Sequence changes in a minibinder against a YCII-related domain-containing protein

The target is a YCII-related domain-containing protein.

Target sequence: MNKYLVIYHAPVSAVKAMASATDEEKAAAMQPWFAWKEEMGEHLLDMGSPLFGGLKLNDNGTAVASQKEVTGYSMIQAASYDQAKELLIGHPHLRNGACEIEVHEAISM

Starting binder sequence: SEGEREELLEEFVDDFRFFYRPLRAVFAKAVRKGASVSYIESILDFVRSLLASMRRREDEFRDDEEAREVLRQLAELLDRIERYLRERRRRAAQ

The two are predicted to dock like this:
């Protein structure tokens, strides 16, 4: 089993739309994530957390707001990138066509 | 600066406030619809993670009454979910 970092991206417009949603609408958006966690079983190492207000660090010691639109992460395990991709097909985050998922192997050194 | 540090802390607390009420609704609906133990445990794990994250920075907002209320509300939700699961396990064992 290999470990993979899963990175969730969402545009500012999607984040703002959810911020203005009712509690019931937010709950309805969150429910499929808990179903996904249940379905993943042992493949899900860490459901992760939402990520807010990220920083980009410059080589001159300053920091600016990140423009990568990263809104969350998870950690999964799978036998290969092909399996990791298969486990993420149909993920609730992708139900919004503007949202994206990246997956990167965390290689053991 | 002091003003920039206070703004960042307020944004941190607001992010957790965002989740509390929707999470209560998710749990309440799961109980009402008879969701599986593993589904409710997935909710519990997320609430635990949020609470642990806030507690790691508790000293930064000890004098912030709104932040303390968020902490209290998350802890109460955690207790409710844990009690529900304990009771459900006891009934299943009978």
């Amino acid at each position: 089993m290999n470990k993979y970092l899963v990175i969730y991206h969402a545009p500012v417009s999607a984040v703002k739309a959810m911020a203005s949603a009712t509690d019931e609408e937010k709950a309805a958006a969150m429910q499929p994530w808990f179903a996904w966690k249940e379905e993943m079983g042992e493949h899900l190492l860490d459901m992760g957390s939402p990520l807010f207000g990220g920083l980009k660090l410059n080589d001159n010691g300053t920091a600016v707001a990140s423009q990568k639109e990263v809104t969350g992460y998870s950690m999964i395990q799978a036998a290969s990138y092909d399996q990791a991709k298969e486990l993420l097909i149909g993920h609730p985050h992708l139900r919004n066509g503007a949202c994206e998922i990246e997956v990167h192997e965390a290689i053991s050194m | 600066s002091e003003g920039e540090r206070e703004e960042l802390l307020e944004e941190f607390v607001d992010d957790f406030r965002f989740f509390y009420r929707p999470l209560r609704a998710v749990f309440a609906k799961a109980v009402r619809k008879g969701a599986s133990v593993s589904y409710i445990e997935s909710i519990l794990d997320f609430v635990r993670s949020l609470l642990a994250s806030m507690r790691r920075r508790e000293d930064e907002f000890r004098d912030d009454e709104e932040a303390r209320e968020v902490l209290r509300q998350l802890a109460e939700l955690l207790d409710r979910i844990e009690r529900y699961l304990r009771e459900r396990r006891r009934r299943a064992a009978q």

All structures and binding outcomes here come from computed models of the complex, and none is measured.

1. Might the mutant with arginine in place of binder Phe46 be expected to bind the target more poorly? Result: Yes, far poorer binding is expected. Phe46, in the binder's second helix, rests against target Phe34 and Pro50, whereas the mutant cannot be placed reliably. A charge probably suits this nonpolar patch badly. The starting design remains the parent sequence, the best so far.

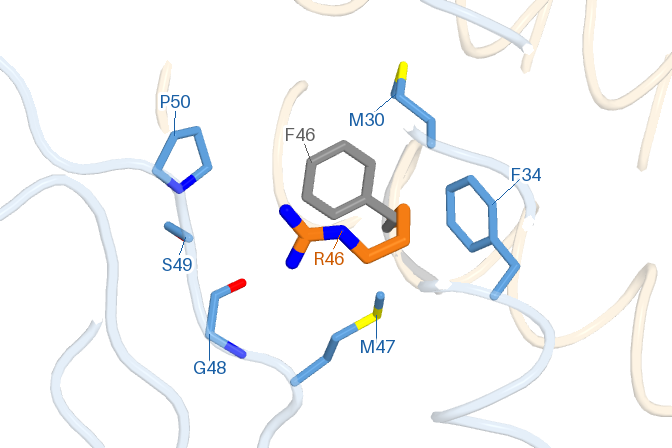
Arginine in place of Phe46, overlaid on the parent's pose near target Phe34 and Pro50, with the old side chain gray, the new one orange and target residues blue. These views use one predicted model apiece and draw its polar contacts as dashes; only those that persist from model to model count as bonds in the text.

2. Is the mutant with serine in place of binder Lys29, valine in place of Ile43 and asparagine in place of Phe46 predicted to bind worse? Result: Yes, far worse by prediction. In the parent, Lys29 meets target Gln31, and Ile43 and Phe46 meet target Phe34. The mutant's position is uncertain, and no single change can be blamed.

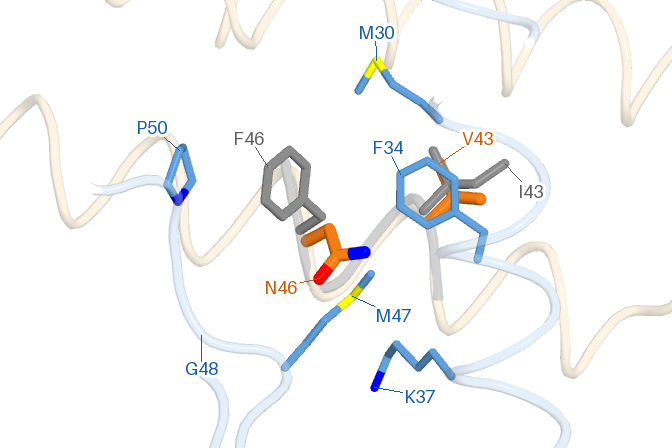
Asparagine in place of Phe46 and valine in place of Ile43, overlaid on the parent's pose near target Phe34 and Pro50.

3. Is the mutant with isoleucine in place of binder Pro22 worth synthesizing if the goal is tighter predicted binding? Result: No, it is expected to bind far worse. Pro22, in the first helix, lies against target Asp23 and Lys26. Isoleucine may alter the local fit in this sequence, but no dependable complex emerges to show how.

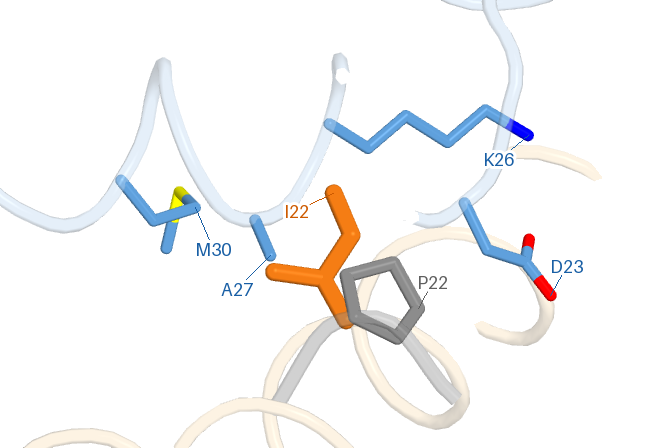
Isoleucine in place of Pro22, near target Asp23 and Lys26.

4. Suppose leucine stood in place of binder Phe46. Would a poorer binder be expected? Result: Yes, a much poorer one is predicted. Leucine is also hydrophobic, yet the mutant finds no convincing position. This parent may depend on the aromatic ring to span target Phe34 and Pro50.

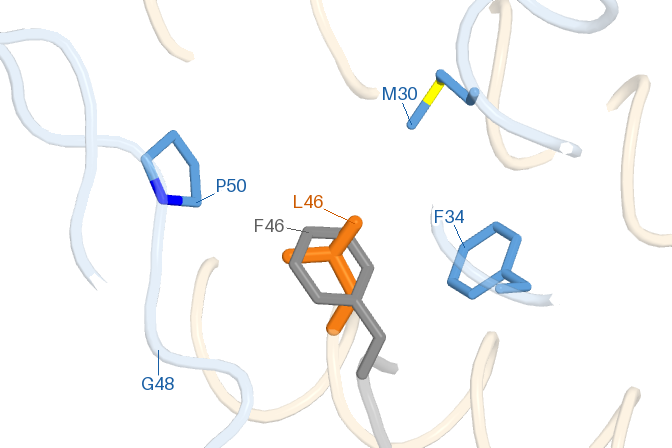
Leucine in place of Phe46, near target Phe34 and Pro50.

5. Might glutamate in place of binder Asp15, proline in place of Phe19 and tryptophan in place of Leu23 weaken predicted binding? Result: Yes, much weaker binding is expected. The original first-helix residues together cover target Met30, Phe34, Pro50 and Phe52, while the mutant's contacts are unresolved. Proline could distort the helix and tryptophan could crowd the interface.

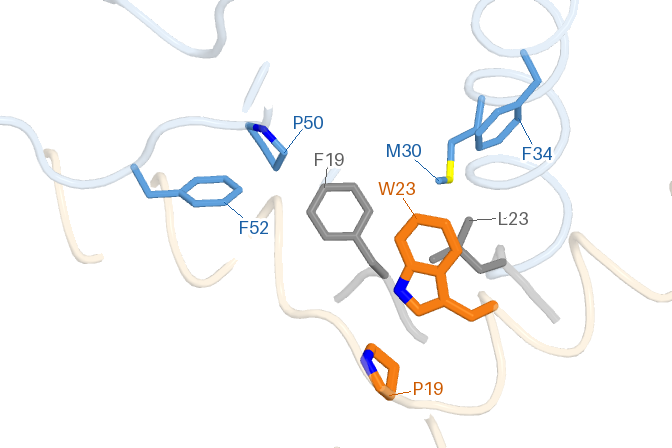
Tryptophan in place of Leu23 and proline in place of Phe19, overlaid on the parent's pose near target Met30, Phe34 and Phe52.

6. Is the mutant with aspartate in place of binder Ser42 expected to bind worse? Result: Yes, worse in the model. Ser42, in the second helix, hydrogen-bonds to the backbone of target Phe34 and touches target Lys37. The mutant has no reliable placement; aspartate may be too large, or repelled by target Glu38.

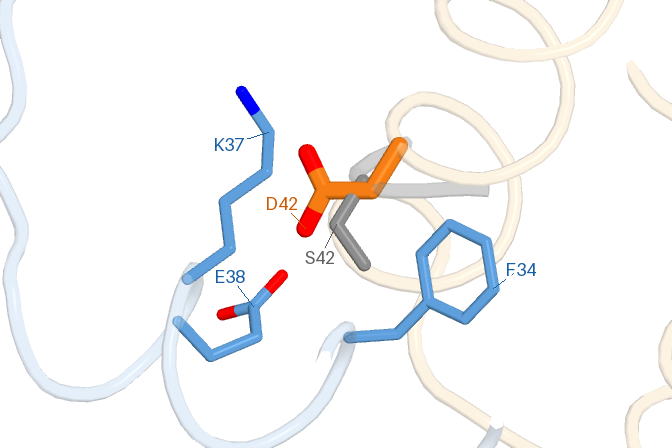
Aspartate in place of Ser42, near target Phe34, Lys37 and Glu38.

7. For tighter modelled binding, is it worth making the mutant with leucine in place of binder Phe19, lysine in place of Tyr39 and threonine in place of Ser42? Result: No, predicted binding is far worse. Phe19 covers target Met30, Pro50 and Phe52, while Tyr39 and Ser42 hydrogen-bond to the target backbone at Gln31 and Phe34. No trustworthy complex forms, perhaps because aromatic packing is lost, though the changes cannot be separated.

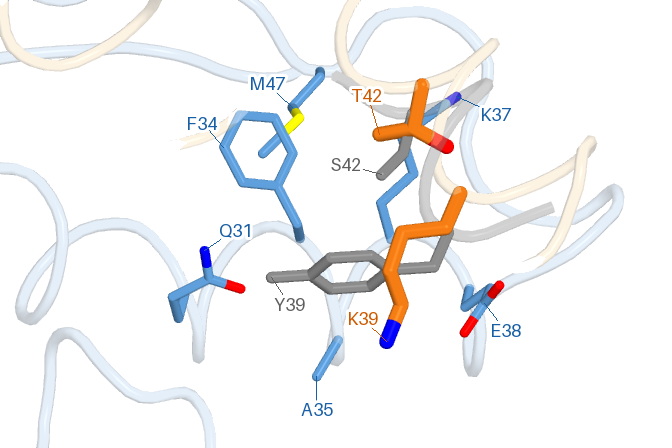
Threonine in place of Ser42 and lysine in place of Tyr39, near target Gln31, Phe34 and Lys37.

8. Suppose lysine stood in place of binder Ser49. Would a poorer binder be expected? Result: No, a better one is predicted. Ser49, in the second helix, has no consistent partner, but the longer, positive lysine forms a salt bridge with target Asp46. This apparently outweighs the loss of binder Ser42's hydrogen bond to the target backbone. Lys49 joins the parent sequence.

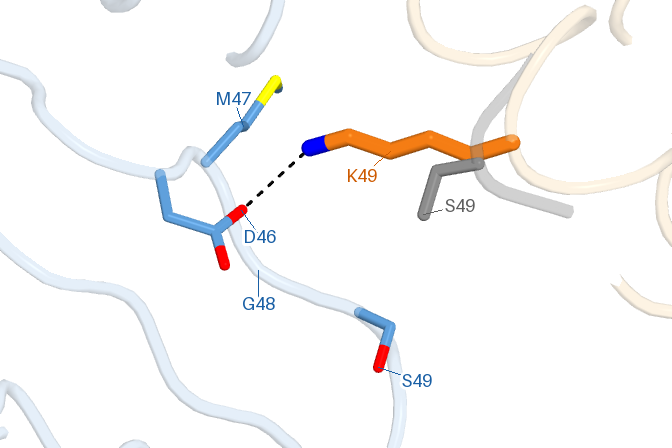
Lysine in place of Ser49, near target Asp46 and Gly48.

9. Might threonine in place of binder Asp15, glutamate in place of Ser36 and serine in place of Ile43 give poorer predicted binding? Result: Yes, far poorer binding is expected. Asp15 touches target Phe52, the loop residue Ser36 hydrogen-bonds to target Glu38, and Ile43 meets target Phe34. The mutant's arrangement is unclear; repulsion from Glu38 and lost hydrophobic contact are both plausible causes.

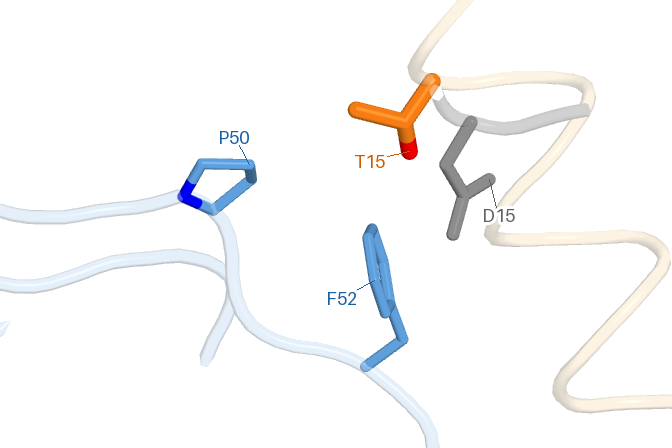
Threonine in place of Asp15, near target Pro50 and Phe52.

10. Is the mutant with glycine in place of binder Ser42 expected to bind worse? Result: No, it is predicted to bind far better. Serine presses against target Phe34 and Lys37, which glycine only grazes. Binder Ser38 leaves target Glu38 and gains hydrogen bonds to Lys37, while binder Asp45 loses its salt bridge to that lysine. Removing the side chain probably lets the helix settle more favorably. Gly42 is carried forward.

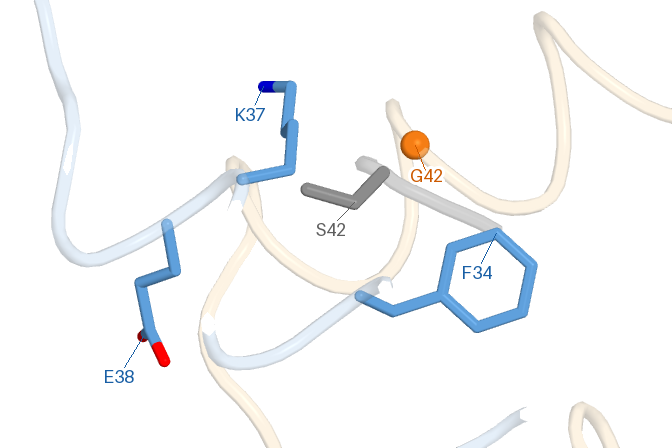
Glycine in place of Ser42, near target Phe34, Lys37 and Glu38.

11. Is the mutant with glycine in place of binder Pro22, valine in place of Ile43 and leucine in place of Arg57 worth synthesizing if the goal is tighter predicted binding? Result: No, it is expected to bind worse. Glycine only brushes target Asp23, Lys26 and Ala27, where proline sits snugly. Valine still meets target Phe34, and position 57 stays off the interface. Binder Arg24 gains a salt bridge to target Asp23, but binder Ser38 loses its hydrogen bonds to target Lys37, which may matter more.

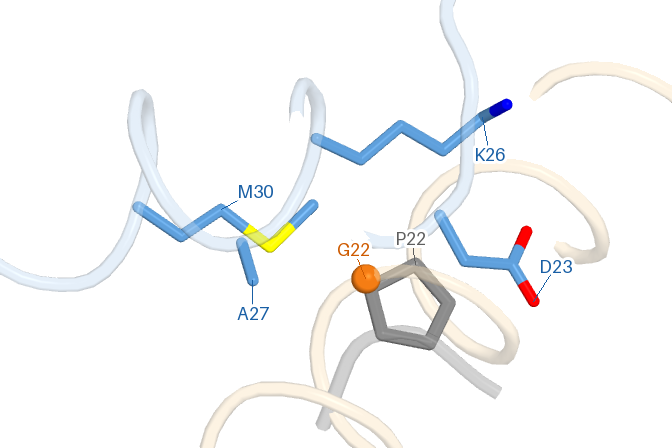
Glycine in place of Pro22, near target Asp23, Lys26 and Ala27.

12. Suppose phenylalanine stood in place of binder Asp15. Would modelled binding suffer? Result: No, it is predicted to be about as good as before. Aspartate touches target Phe52, and the ring also reaches target Pro50 and Leu51. However, binder Phe19 loses contact with Phe52, possibly offsetting the gains. The change is not kept.

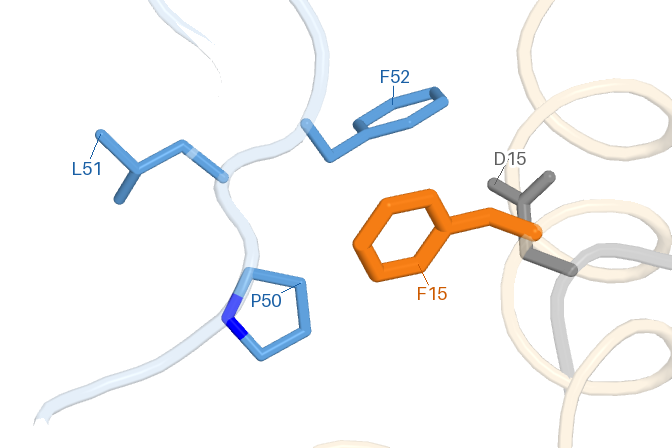
Phenylalanine in place of Asp15, near target Pro50, Leu51 and Phe52.

13. Might isoleucine in place of binder Val26, glutamine in place of Ser38 and threonine in place of Lys49 weaken predicted binding? Result: Yes, far weaker binding is expected. Isoleucine keeps valine's contacts with target Ala27, Gln31 and Phe34 and adds Met30. Glutamine, however, loses the hydrogen bonds to target Lys37, and threonine loses both the salt bridge to target Asp46 and a hydrogen bond to the backbone of target Gly48. These polar losses together are the likely cause.

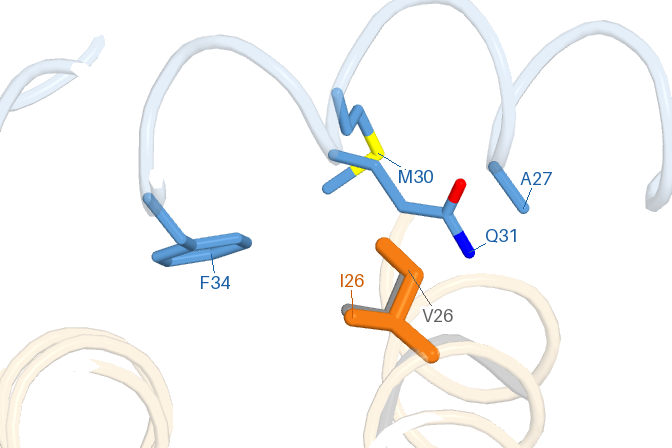
Isoleucine in place of Val26, near target Ala27, Met30, Gln31 and Phe34.

14. Is the mutant with glutamate in place of binder Gly42 expected to bind worse? Result: Yes, far worse in the model. Where glycine makes little contact, glutamate lies against target Lys37 and Glu38 and forms a salt bridge with the lysine. Binder Ser38 loses its hydrogen bonds to Lys37, suggesting that filling this space costs more than the charge pair returns.

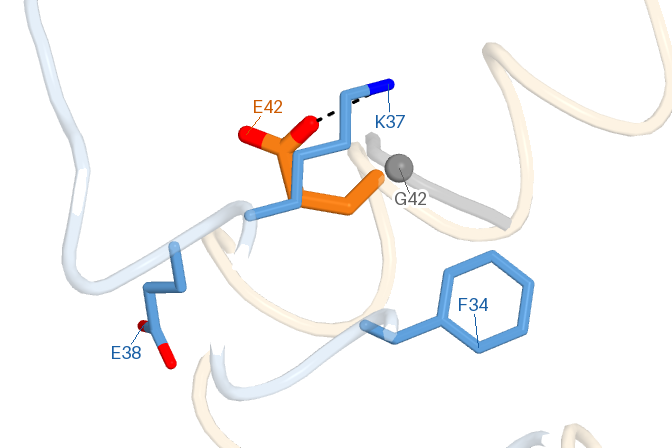
Glutamate in place of Gly42, near target Phe34, Lys37 and Glu38.

15. For tighter modelled binding, is it worth making the mutant with tyrosine in place of binder Asp15, histidine in place of Leu23 and histidine in place of Lys49? Result: No, far worse binding is predicted. The parent's residues engage target Phe52, Met30, Phe34 and Asp46, but the mutant has no clear binding position. Histidine, polar and mostly uncharged, may replace neither leucine's packing nor lysine's salt bridge.

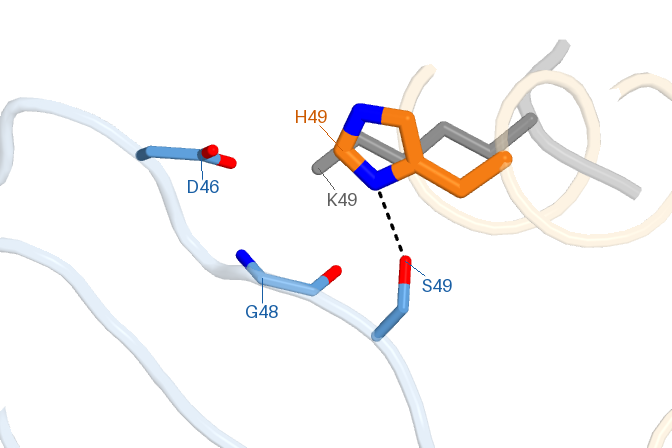
Histidine in place of Lys49, near target Asp46 and Gly48.

16. Suppose the binder had serine in place of Phe18, glycine in place of Pro22 and isoleucine in place of Ala25. Would a poorer binder be expected? Result: No, a better one is predicted. Serine keeps contact with target Lys26 but not Met18, and glycine touches the target more lightly than proline. Where alanine merely skims target Ala27, isoleucine nestles against Asp23, Glu24 and Ala27, and binder Lys29 gains a salt bridge to target Glu24. These gains may explain the improvement, though no change is isolated. All three enter the parent sequence.

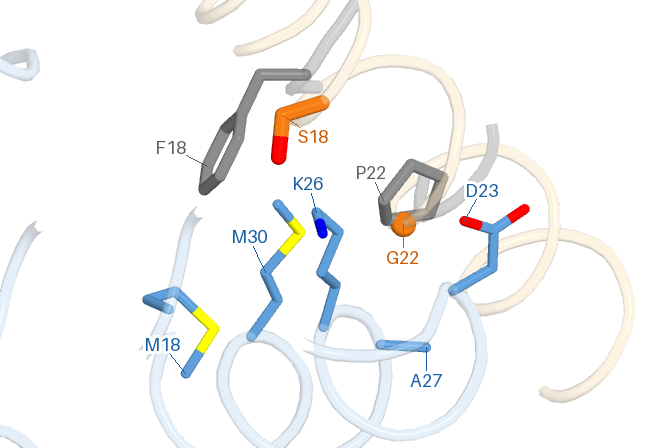
Glycine in place of Pro22 and serine in place of Phe18, near target Met18, Asp23 and Lys26.

17. Might tryptophan in place of binder Leu23 give poorer predicted binding? Result: Yes, much poorer binding is expected. Leucine fits against target Met30 and Phe34, while the mutant cannot be positioned with confidence. The large indole ring probably overfills this spot.

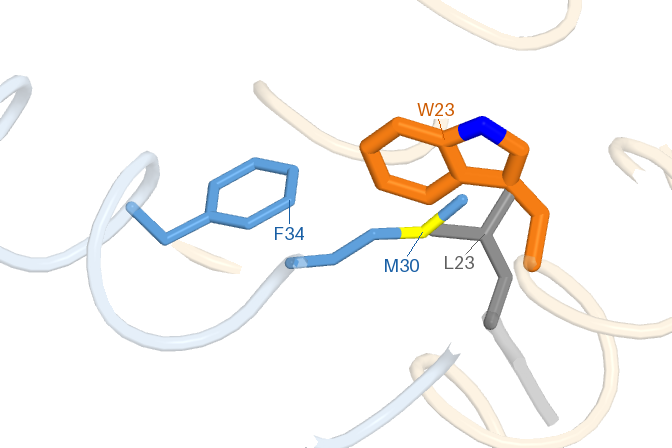
Tryptophan in place of Leu23, near target Met30 and Phe34.

18. Is the mutant with alanine in place of binder Asp15, arginine in place of Ile25 and arginine in place of Phe46 expected to bind worse? Result: Yes, far worse by prediction. Asp15 touches target Phe52, Ile25 meets target Asp23, Glu24 and Ala27, and Phe46 covers target Phe34 and Pro50. The mutant yields no credible complex. Arg46 is a likely contributor, given its effect alone in the first mutant.

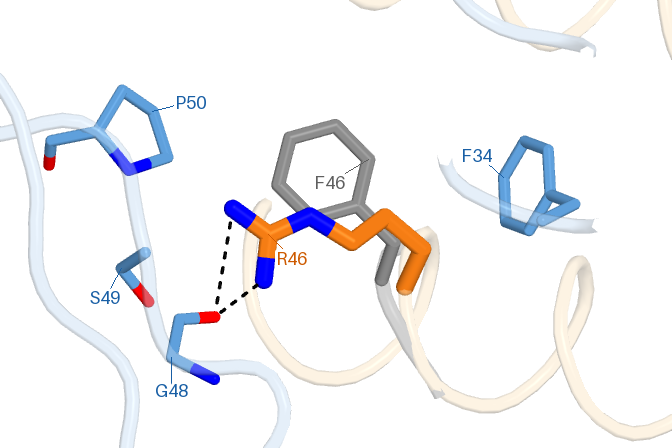
Arginine in place of Phe46, near target Phe34 and Pro50.

19. Is the mutant with isoleucine in place of binder Gly22, leucine in place of Ile25 and leucine in place of Phe46 worth synthesizing if the goal is tighter predicted binding? Result: Probably not; modelled binding looks unchanged. Ile22 makes fuller contact with target Lys26, Ala27 and Met30, but Leu25 retains only target Asp23, Leu46 scarcely reaches target Phe34 and Pro50, and binder Lys29 loses its salt bridge. Ile22 and Leu46 each do great harm in the starting design, so their effects seem to depend on the surrounding sequence. The parent sequence stays.

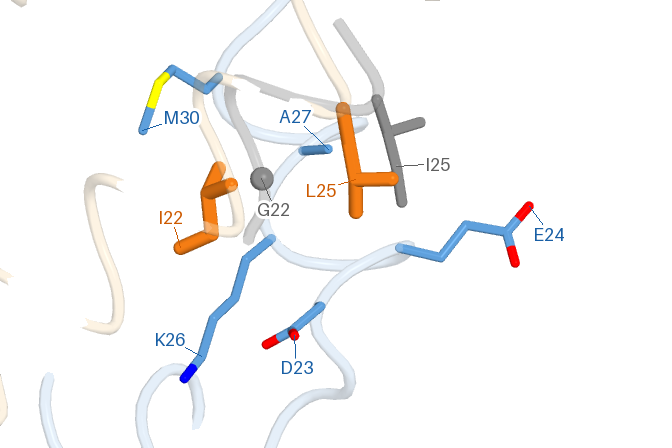
Isoleucine in place of Gly22 and leucine in place of Ile25, near target Asp23, Lys26, Ala27 and Met30.

The best design overall is mutant 16, which carries Ser18, Gly22, Ile25, Gly42 and Lys49 and is predicted to bind far better than the start.

Final binder sequence: SEGEREELLEEFVDDFRSFYRGLRIVFAKAVRKGASVSYIEGILDFVRKLLASMRRREDEFRDDEEAREVLRQLAELLDRIERYLRERRRRAAQ

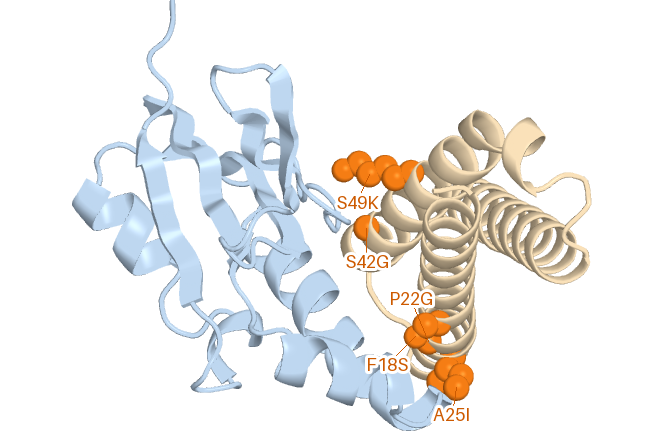
The whole final complex, with the target pale blue, the binder pale orange and side chains that differ from the start as orange spheres.

The predictions favor a hydrophobic center over target Met30, Phe34, Pro50 and Phe52, supplied by binder Phe19, Leu23, Val26, Tyr39, Ile43 and Phe46. Leucine suits position 23, and phenylalanine is the safest choice at 46. Support for the others comes from their contacts and from combined changes.

Around that center, the models favor a binder with lysine at 49 to pair with target Asp46, glycine at 42 to leave room, and serine at 38 to hydrogen-bond with target Lys37. Binder Ser18, Gly22 and Ile25 are favored as a set, with Lys29 reaching target Glu24.

The predictions argue against arginine at binder position 46, tryptophan at 23 and acidic side chains at 42. Extra packing or a new salt bridge need not improve predicted binding when neighboring contacts are lost in exchange.